The target is a TonB C-terminal domain-containing protein from Methylobacteriaceae.

Target sequence: MFLTPAGASAQTRVTPEVREWLSALVAKVATAVKVTRPTPGKRRPVVVEVRVVVAADGTLRDVSVERGSGSRRTDESALAAVMAAAPFGPPPKELLARDGTADLSFPMELAHRR

Starting nanobody: EVQLVESGGGLVQPGGSLRLSCAASGFTVSRYSVGWFRQAPGQEREFVALIYSVRGLTDYSDSAKGRFTISRDNAKNTVYLQMNSLKPEDTGVYFCAAAAVLTMETGDSEFDYWGQGTQVTVSS

Here is the predicted structure of the unmutated complex.
């Protein structure tokens, strides 16, 4: 169980550099996993929340499941996709913490099975 | 299941303020891009503000910049829109929306989950 320190939640407005870098990251991950958006009438997406730590040089330092989908197999597929999509390129300064890493938490939606 | 419930709408005079709330269930609000859209009668639904699933990032429409502030309370699993200096042009139904897929785009087609909306009316 981890708690976010006070002040770590300060908000950053998206800059062109941040948008470009994150869009590239999203594109690489999507290519690796074939993420399927829910269609009208769908009731339950399969979602894995991942935490990704990217070093200043753009290499993937860590990837983990922050909140699983309820399926170990699906969770492992999400992690494998992130690892296959690496490297991500140097993050812009706005995303770097004091230790020189970009620490990102985001959901991944996987295709429905059967 | 994912549910989004908006509240806090109402009637307010020009120059006034309102705070809208979007209470989320079925997911942790800090892990999704959650935002606000609005729709005036006879108009297309338009983007207002977004707090991104990537922690700490926000975005605003040109009409919202400087007057509206989006924020998140993780303990209450709720996203807020503080609206100040309201104008009659801000009148409409305000919808909370969430994107299940990481996106940096603000078009309404990028959002998969929607609340029912809350009415905001700005008139003298």
């Amino acid at each position: 169980m981890f708690l976010t320190p006070a002040g770590a939640s300060a908000q950053t407005r998206v800059t062109p550099e941040v948008r470009e870098w994150l869009s590239a990251l999203v594109a690489k991950v999507a290519t690796a996993v074939k993420v399927t958006r829910p269609t009208p009438g769908k009731r339950r997406p399969v979602v894995v929340e991942v935490r990704v730590v990217v070093a200043a040089d753009g290499t993937l330092r860590d990837v983990s499941v922050e909140r699983g989908s309820g399926s170990r197999r699906t969770d492992e597929s999400a992690l494998a996709a992130v690892m296959a999509a690496a490297p991500f390129g140097p993050p812009p300064k706005e995303l770097l913490a004091r230790d020189g890493t970009a620490d990102l938490s985001f959901p991944m939606e996987l295709a429905h099975r059967r | 299941e994912v549910q989004l419930v908006e509240s806090g709408g109402g009637l307010v005079q020009p120059g006034g303020s309102l705070r809208l709330s979007c209470a989320a269930s079925g997911f942790t609000v800090s892990r999704y891009s959650v935002g606000w859209f609005r729709q005036a009668p006879g108009q297309e639904r338009e983007f207002v503000a977004l707090i991104y699933s990537v922690r700490g990032l926000t975005d605003y429409s040109d009409s919202a910049k400087g007057r509206f502030t989006i924020s998140r309370d993780n303990a209450k699993n709720t996203v807020y829109l503080q609206m100040n200096s309201l104008k009659p042009e801000d009148t409409g139904v305000y919808f909370c929306a969430a994107a299940a897929v990481l996106t940096m785009e603000t078009g309404d087609s990028e959002f998969d989950y929607w609340g029912q909306g809350t009415q905001v009316t700005v008139s003298s």

All structures and binding outcomes here are computational estimates, and none has been measured.

## Asp112Tyr + Tyr113Leu

In the binder's CDR3, Asp112 forms a salt bridge with target Arg37, rests against Pro38 and sits near the like-charged Glu109. Binder Tyr113 only grazes target Pro38 and Pro45. Here's what the pair does: it lowers predicted affinity relative to the starting design, our first reference. The variant has no reliable binding pose. Losing the salt bridge may matter, but either mutation could be responsible.

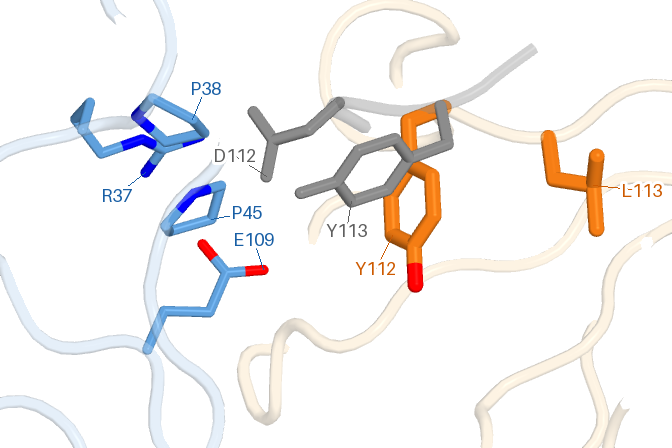
Asp112Tyr + Tyr113Leu beside target Arg37, Pro38, Pro45 and Glu109, with old side chains gray, new ones orange and target residues blue. Throughout, dashed lines are the polar contacts of just the one model drawn; the text goes by what most predictions agree on, which may be fewer bonds.

## Phe27Tyr + Tyr52Phe

Phe27 in CDR1 has no lasting target contact, while Tyr52 in CDR2 lies against target Val14. With both mutations in place, the binder is predicted to underperform the reference. It cannot be placed with confidence, so a role for the Tyr52 hydroxyl is only a guess.

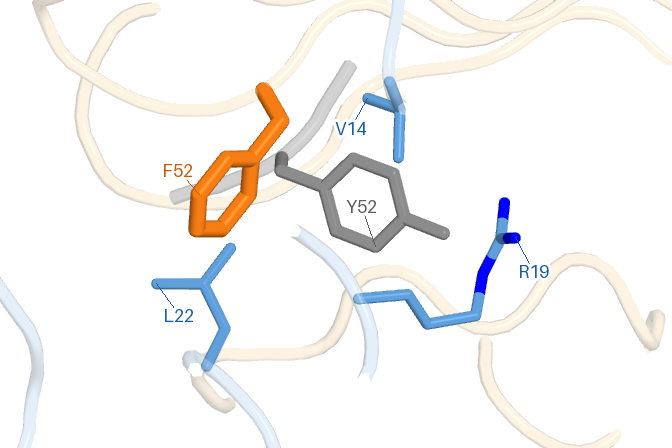
Tyr52Phe with target Val14, Arg19 and Leu22.

## Thr58Tyr + Asp112Val

Thr58 in CDR2 touches target Gln11 and pairs backbone to backbone with Thr12 and Val14. Binder Asp112 bridges to target Arg37. Predicted affinity for this variant stays about the same, and the reference stands.

Tyr58 keeps the pairing, lies along target Gln11, Thr12 and Arg13, and hydrogen-bonds to the Gln11 backbone. Val112 makes no persistent contact, binder Arg31 loses its salt bridge to target Glu49, and binder Tyr60 leaves target Arg13. Gains and losses plausibly cancel.

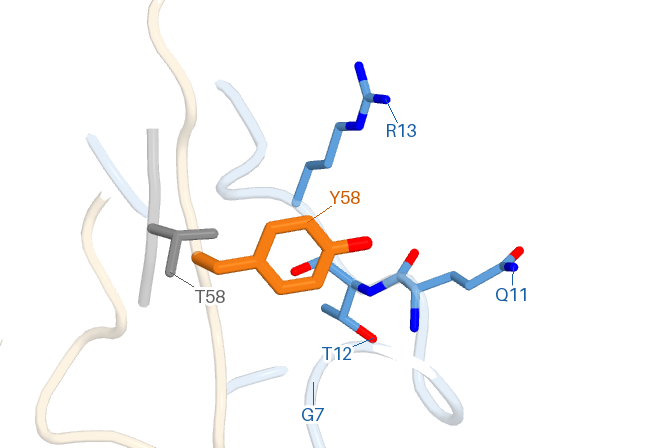
Thr58Tyr with target Gly7, Gln11, Thr12 and Arg13.

## Met104Glu + Asp112Trp

Met104 in CDR3 nestles against target Val14 and the helix residues Arg19 and Leu22, while binder Asp112 pairs with target Arg37. These mutations lower predicted affinity, and no dependable pose emerges. A carboxylate probably suits that largely greasy patch poorly, though the tryptophan may also contribute.

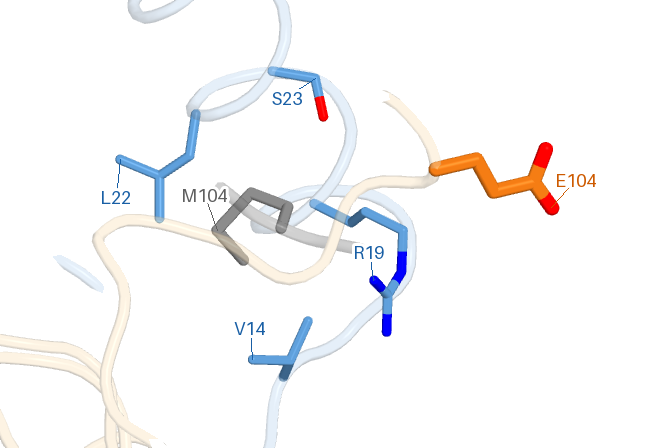
Met104Glu laid onto the reference pose, with target Val14, Arg19, Leu22 and Ser23.

## Met104Gln + Asp112Glu

The same binder positions, facing the target helix and Arg37, receive milder substitutions. With these in place, the binder is expected to fall short of the reference, and its placement is uncertain. Since Glu112 preserves the charge, I suspect the polar glutamine, although it isn't tested alone.

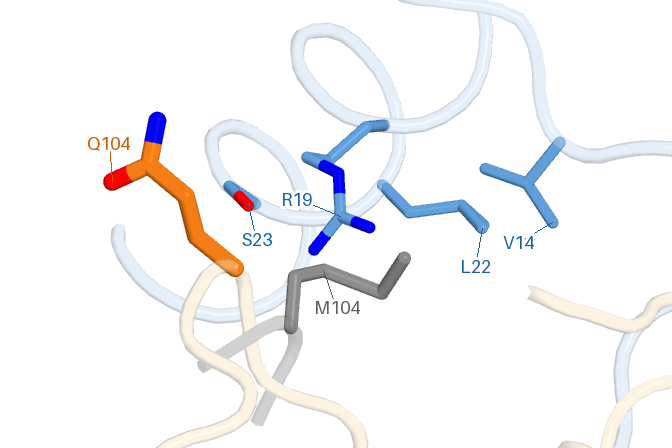
Met104Gln with target Val14, Arg19, Leu22 and Ser23.

## Ser53Tyr + Thr58Ser

Ser53 in CDR2 touches target Pro107, and binder Thr58 runs alongside the target's Gln11 to Val14 loop. Predicted affinity goes down, with no trustworthy pose to inspect. Tyrosine might crowd the proline, or serine might support the extended backbone less well than threonine.

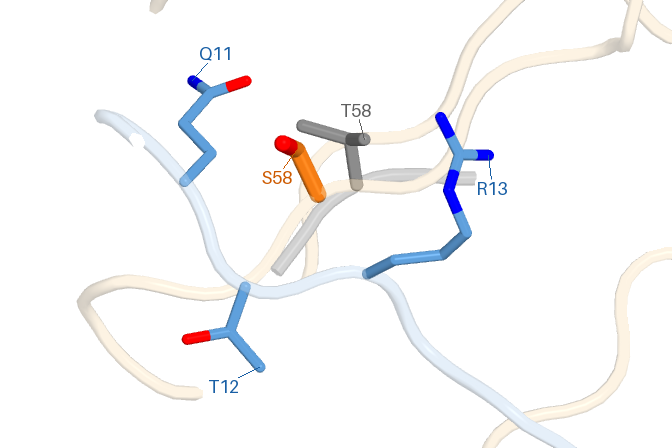
Thr58Ser with target Gln11, Thr12 and Arg13.

## Ser53Gly + Glu110Arg

Binder Ser53 meets target Pro107, while Glu110 in CDR3 holds target Arg37 through a salt bridge and a backbone hydrogen bond. Here's what the pair does: it reduces computed affinity. The binding geometry is unresolved. Arginine could repel target Arg37, and glycine could loosen CDR2.

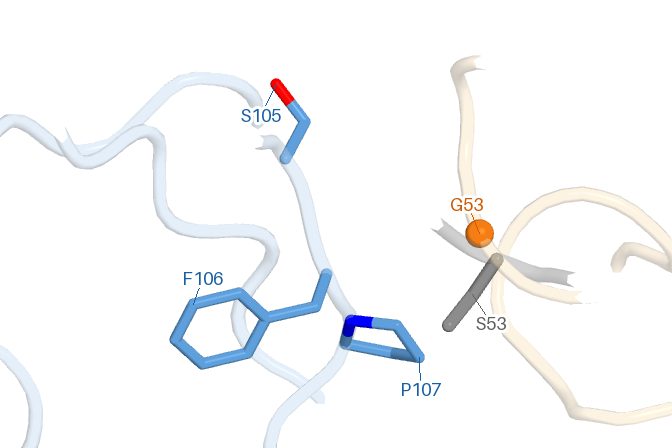
Ser53Gly with target Ser105, Phe106 and Pro107.

## Tyr52Gly + Leu57Tyr

Both CDR2 residues contact target Val14, and Leu57 also reaches target Thr12 and Leu95. With these mutations, the binder is predicted to trail the reference. No convincing pose results. Removing one ring and adding another nearby probably disrupts the fit around Val14.

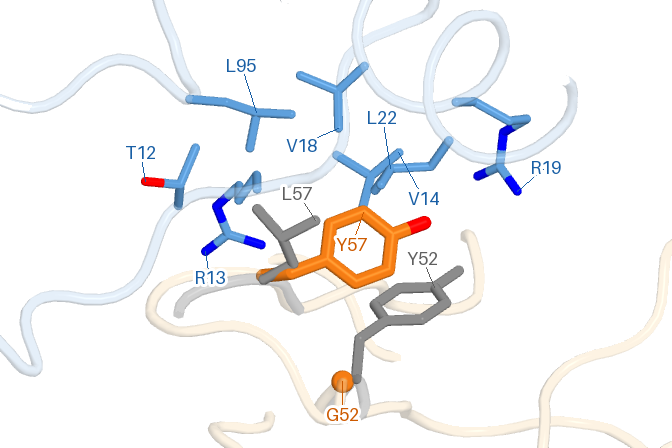
Tyr52Gly + Leu57Tyr laid onto the reference pose, with target residues including Thr12, Val14 and Leu95.

## Tyr32Asn + Glu105Asp

Tyr32 in CDR1 leans on target Pro107, whereas Glu105 in CDR3 has no consistent partner. Predicted affinity goes up sharply, and this variant becomes the reference.

Neither new residue makes steady target contact. Elsewhere, binder Arg55 gains a hydrogen bond to the target's Leu95 backbone and packs against Leu104, and binder Val101 reaches target Met108. Binder Met104 loses a backbone hydrogen bond to target Arg19. Removing the bulky tyrosine may let the loops settle differently, but the contacts don't show which mutation is responsible.

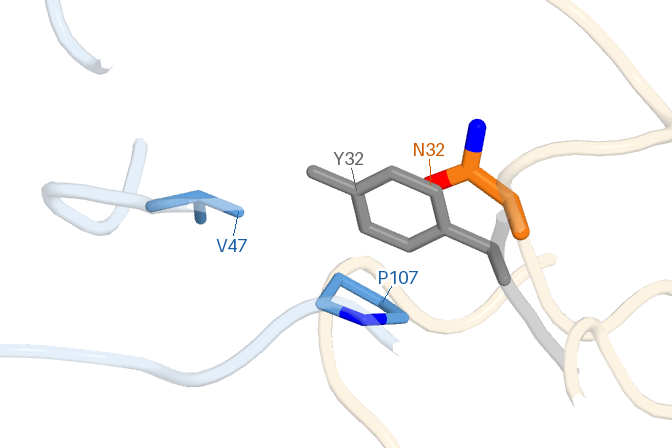
Tyr32Asn with target Val47 and Pro107.

## Leu57Thr + Val101His

Binder Leu57 covers target Thr12 and Val14, and Val101 in CDR3 sits against target Met108 and Glu109. The pair lowers predicted affinity severely and leaves no credible pose. Both mutations put polar groups in place of hydrocarbon at the interface, which may spoil the packing.

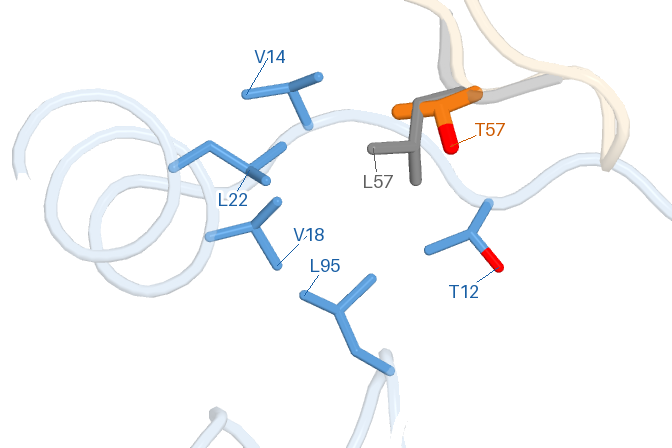
Leu57Thr laid onto the reference pose, with target Thr12, Val14, Val18, Leu22 and Leu95.

## Arg55Trp + Gly56Thr

In CDR2, Arg55 engages the target's Leu95 backbone and Leu104, while Gly56 brushes target Gln11 and Thr12. With both replaced, the binder is modelled as weaker than the reference.

Trp55 contacts target Pro5 instead, and Thr56 touches target Gln11 and pairs with the Thr12 backbone. Binder Leu57 picks up target Val18, and the backbone of binder Ile70 bonds to target Gln11. These additions apparently fail to replace arginine's anchoring, though losing glycine's flexibility may also cost something.

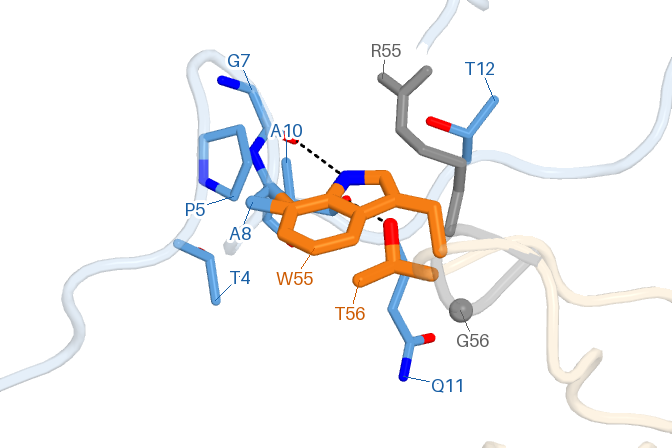
Arg55Trp + Gly56Thr with target residues including Pro5, Gln11 and Thr12.

## Arg55Gln + Asp59Leu

Binder Arg55 bonds to the target's Leu95 backbone, and Asp59 in CDR2 forms a salt bridge with target Arg19. Predicted affinity drops steeply, and the complex has no well-defined pose. Leucine cannot keep the bridge, and glutamine may be too short to stand in for arginine.

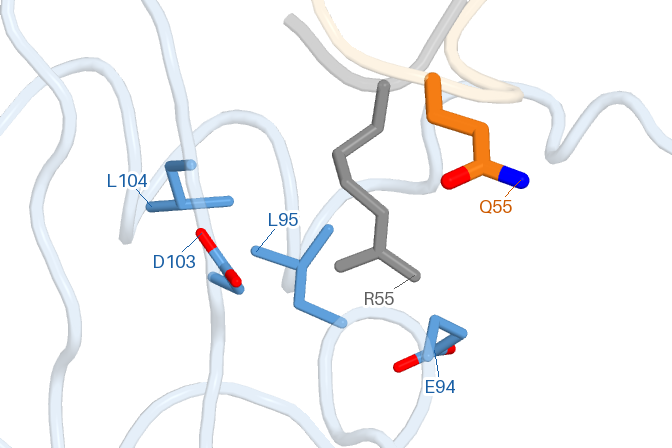
Arg55Gln laid onto the reference pose, with target Glu94, Leu95, Asp103 and Leu104.

## Arg55Ala + Met104Gln

Binder Arg55 contacts target Leu95 and Leu104, while binder Met104 lies across target Val14, Arg19, Leu22 and Ser23. Here's what these mutations do: they greatly lower predicted affinity. Without a reliable pose, the likely reading is that both CDR2 and CDR3 lose a foothold.

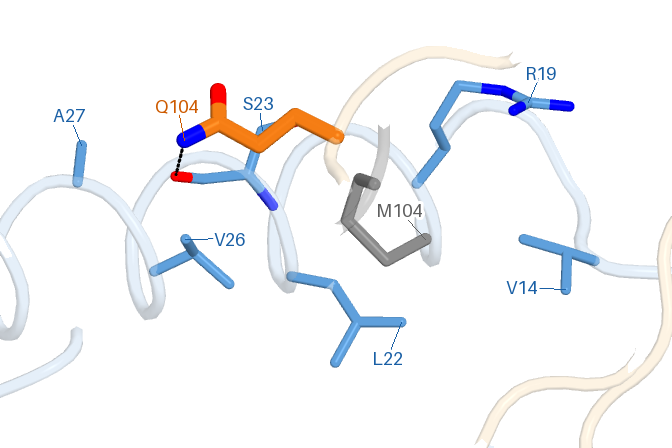
Met104Gln with target residues including Val14, Arg19, Leu22 and Ser23.

## Ser33Asp + Val101Arg

Ser33 in CDR1 has no stable target contact, and binder Val101 touches target Met108 and Glu109. With this pair in place, the binder is predicted to outperform the reference, so both mutations carry forward.

Arg101 lies against target Glu109 and forms a salt bridge with it, while Asp33 finds no regular partner on the target. Charge pairing is the likeliest explanation, and the shorter, mostly neutral histidine tried earlier would offer little of it. An indirect effect of Asp33 remains possible.

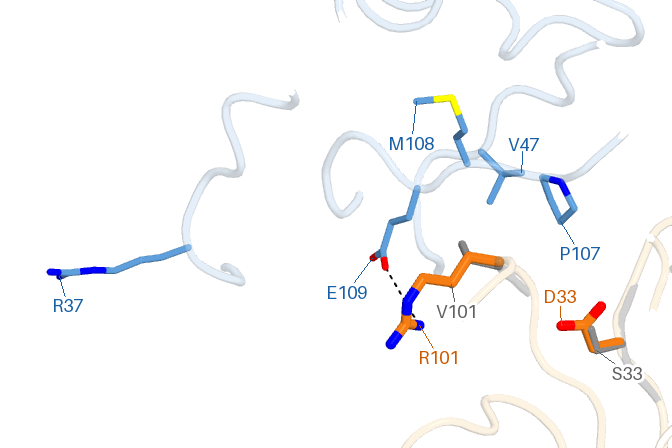
Ser33Asp + Val101Arg with target Arg37, Val47, Pro107, Met108 and Glu109.

## Asp59Ile + Met104Asn

Binder Asp59 touches target Val14 and bridges to Arg19, and binder Met104 rests on target Arg19, Leu22 and Ser23. Predicted affinity falls a long way, and the variant cannot be confidently positioned. Losing both charge pairing and nonpolar packing probably releases the target helix.

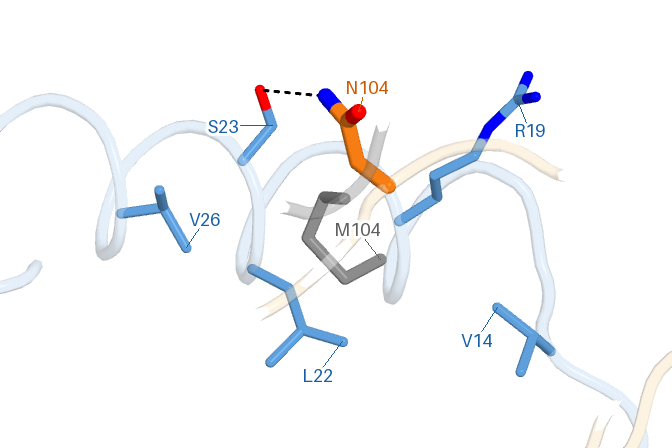
Met104Asn with target Val14, Arg19, Leu22, Ser23 and Val26.

## Ala100Arg + Glu110Ala

In CDR3, Ala100 only skims target Val47 and Pro107, and Glu110 no longer has a steady target contact. These mutations raise predicted affinity, giving a new reference.

Arg100 stretches over target Pro45 and Val47 and forms a salt bridge with Glu109, while Ala110 stays disengaged. Binder Arg101 gains contact with target Met108, though binder Arg31 loses its bridge to target Glu49. Arginine likely supplies both reach and complementary charge, and removing an unpaired acid may help too.

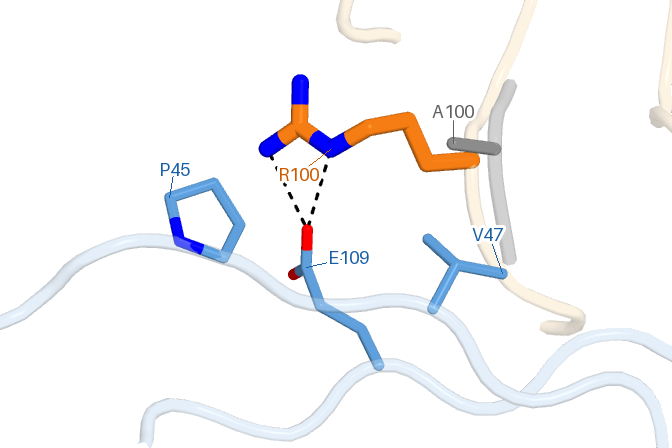
Ala100Arg with target Pro45, Val47 and Glu109.

## Gly56Thr + Thr58Glu

Binder Gly56 lightly contacts target Gln11 and Thr12, while binder Thr58 touches Gln11 and pairs with the target backbone at Thr12 and Val14. With these mutations, the binder is predicted to fall far below the reference.

Both new residues touch target Gln11, and Glu58 hydrogen-bonds to it while preserving the backbone pairing, so the contacts don't explain the drop. Both variants containing Gly56Thr fare worse, which suggests that glycine suits this loop.

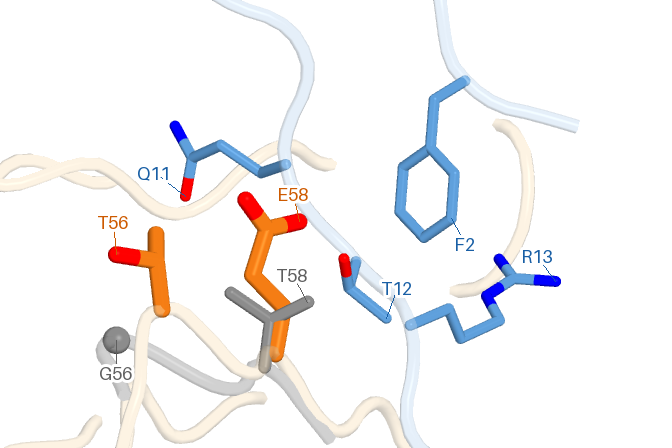
Gly56Thr + Thr58Glu with target Phe2, Gln11, Thr12 and Arg13.

## What the predictions favor

The best design carries Tyr32Asn + Ser33Asp + Ala100Arg + Val101Arg + Glu105Asp + Glu110Ala. It has a confidently modelled interface and is predicted to bind far better than the start.

Final sequence: EVQLVESGGGLVQPGGSLRLSCAASGFTVSRNDVGWFRQAPGQEREFVALIYSVRGLTDYSDSAKGRFTISRDNAKNTVYLQMNSLKPEDTGVYFCAAARRLTMDTGDSAFDYWGQGTQVTVSS

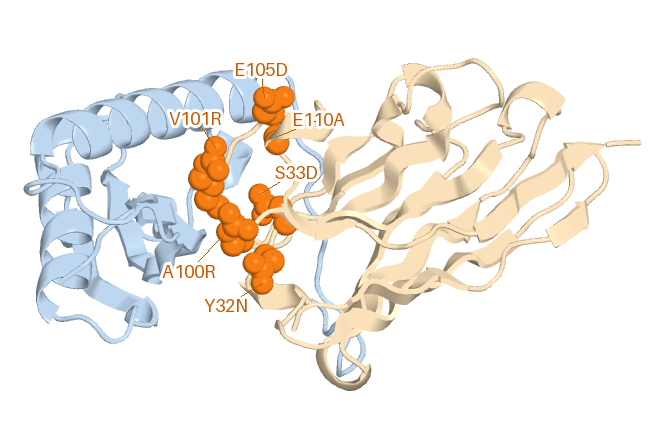
The final complex, with the target pale blue, the binder pale orange and side chains that differ from the start as orange spheres.

Because the mutations come in pairs, individual preferences are inferences. In CDR3, the predictions favor long, positive side chains at 100 and 101, facing target Glu109. Nonpolar residues complete that side, with binder Leu102 against target Val26 and Phe106, and binder Met104 on the helix around target Leu22.

In CDR2, they favor Tyr52 and Leu57 around target Val14, Arg55 reaching the target's Leu95 backbone, and Asp59 opposite target Arg19. Binder position 58 pairs with the target loop through its backbone, with threonine retained and tyrosine apparently tolerated. In CDR1, a residue smaller than tyrosine at 32 may help.

The predictions argue against polar replacements for binder Met104, hydrophobic replacements for Asp59, and giving up Tyr52, Ser53, Arg55, Gly56 or Leu57. Extra contacts around target Gln11 are not enough to raise predicted affinity, so keep the CDR2 contacts and helix packing intact, and offer positive charge to target Glu109.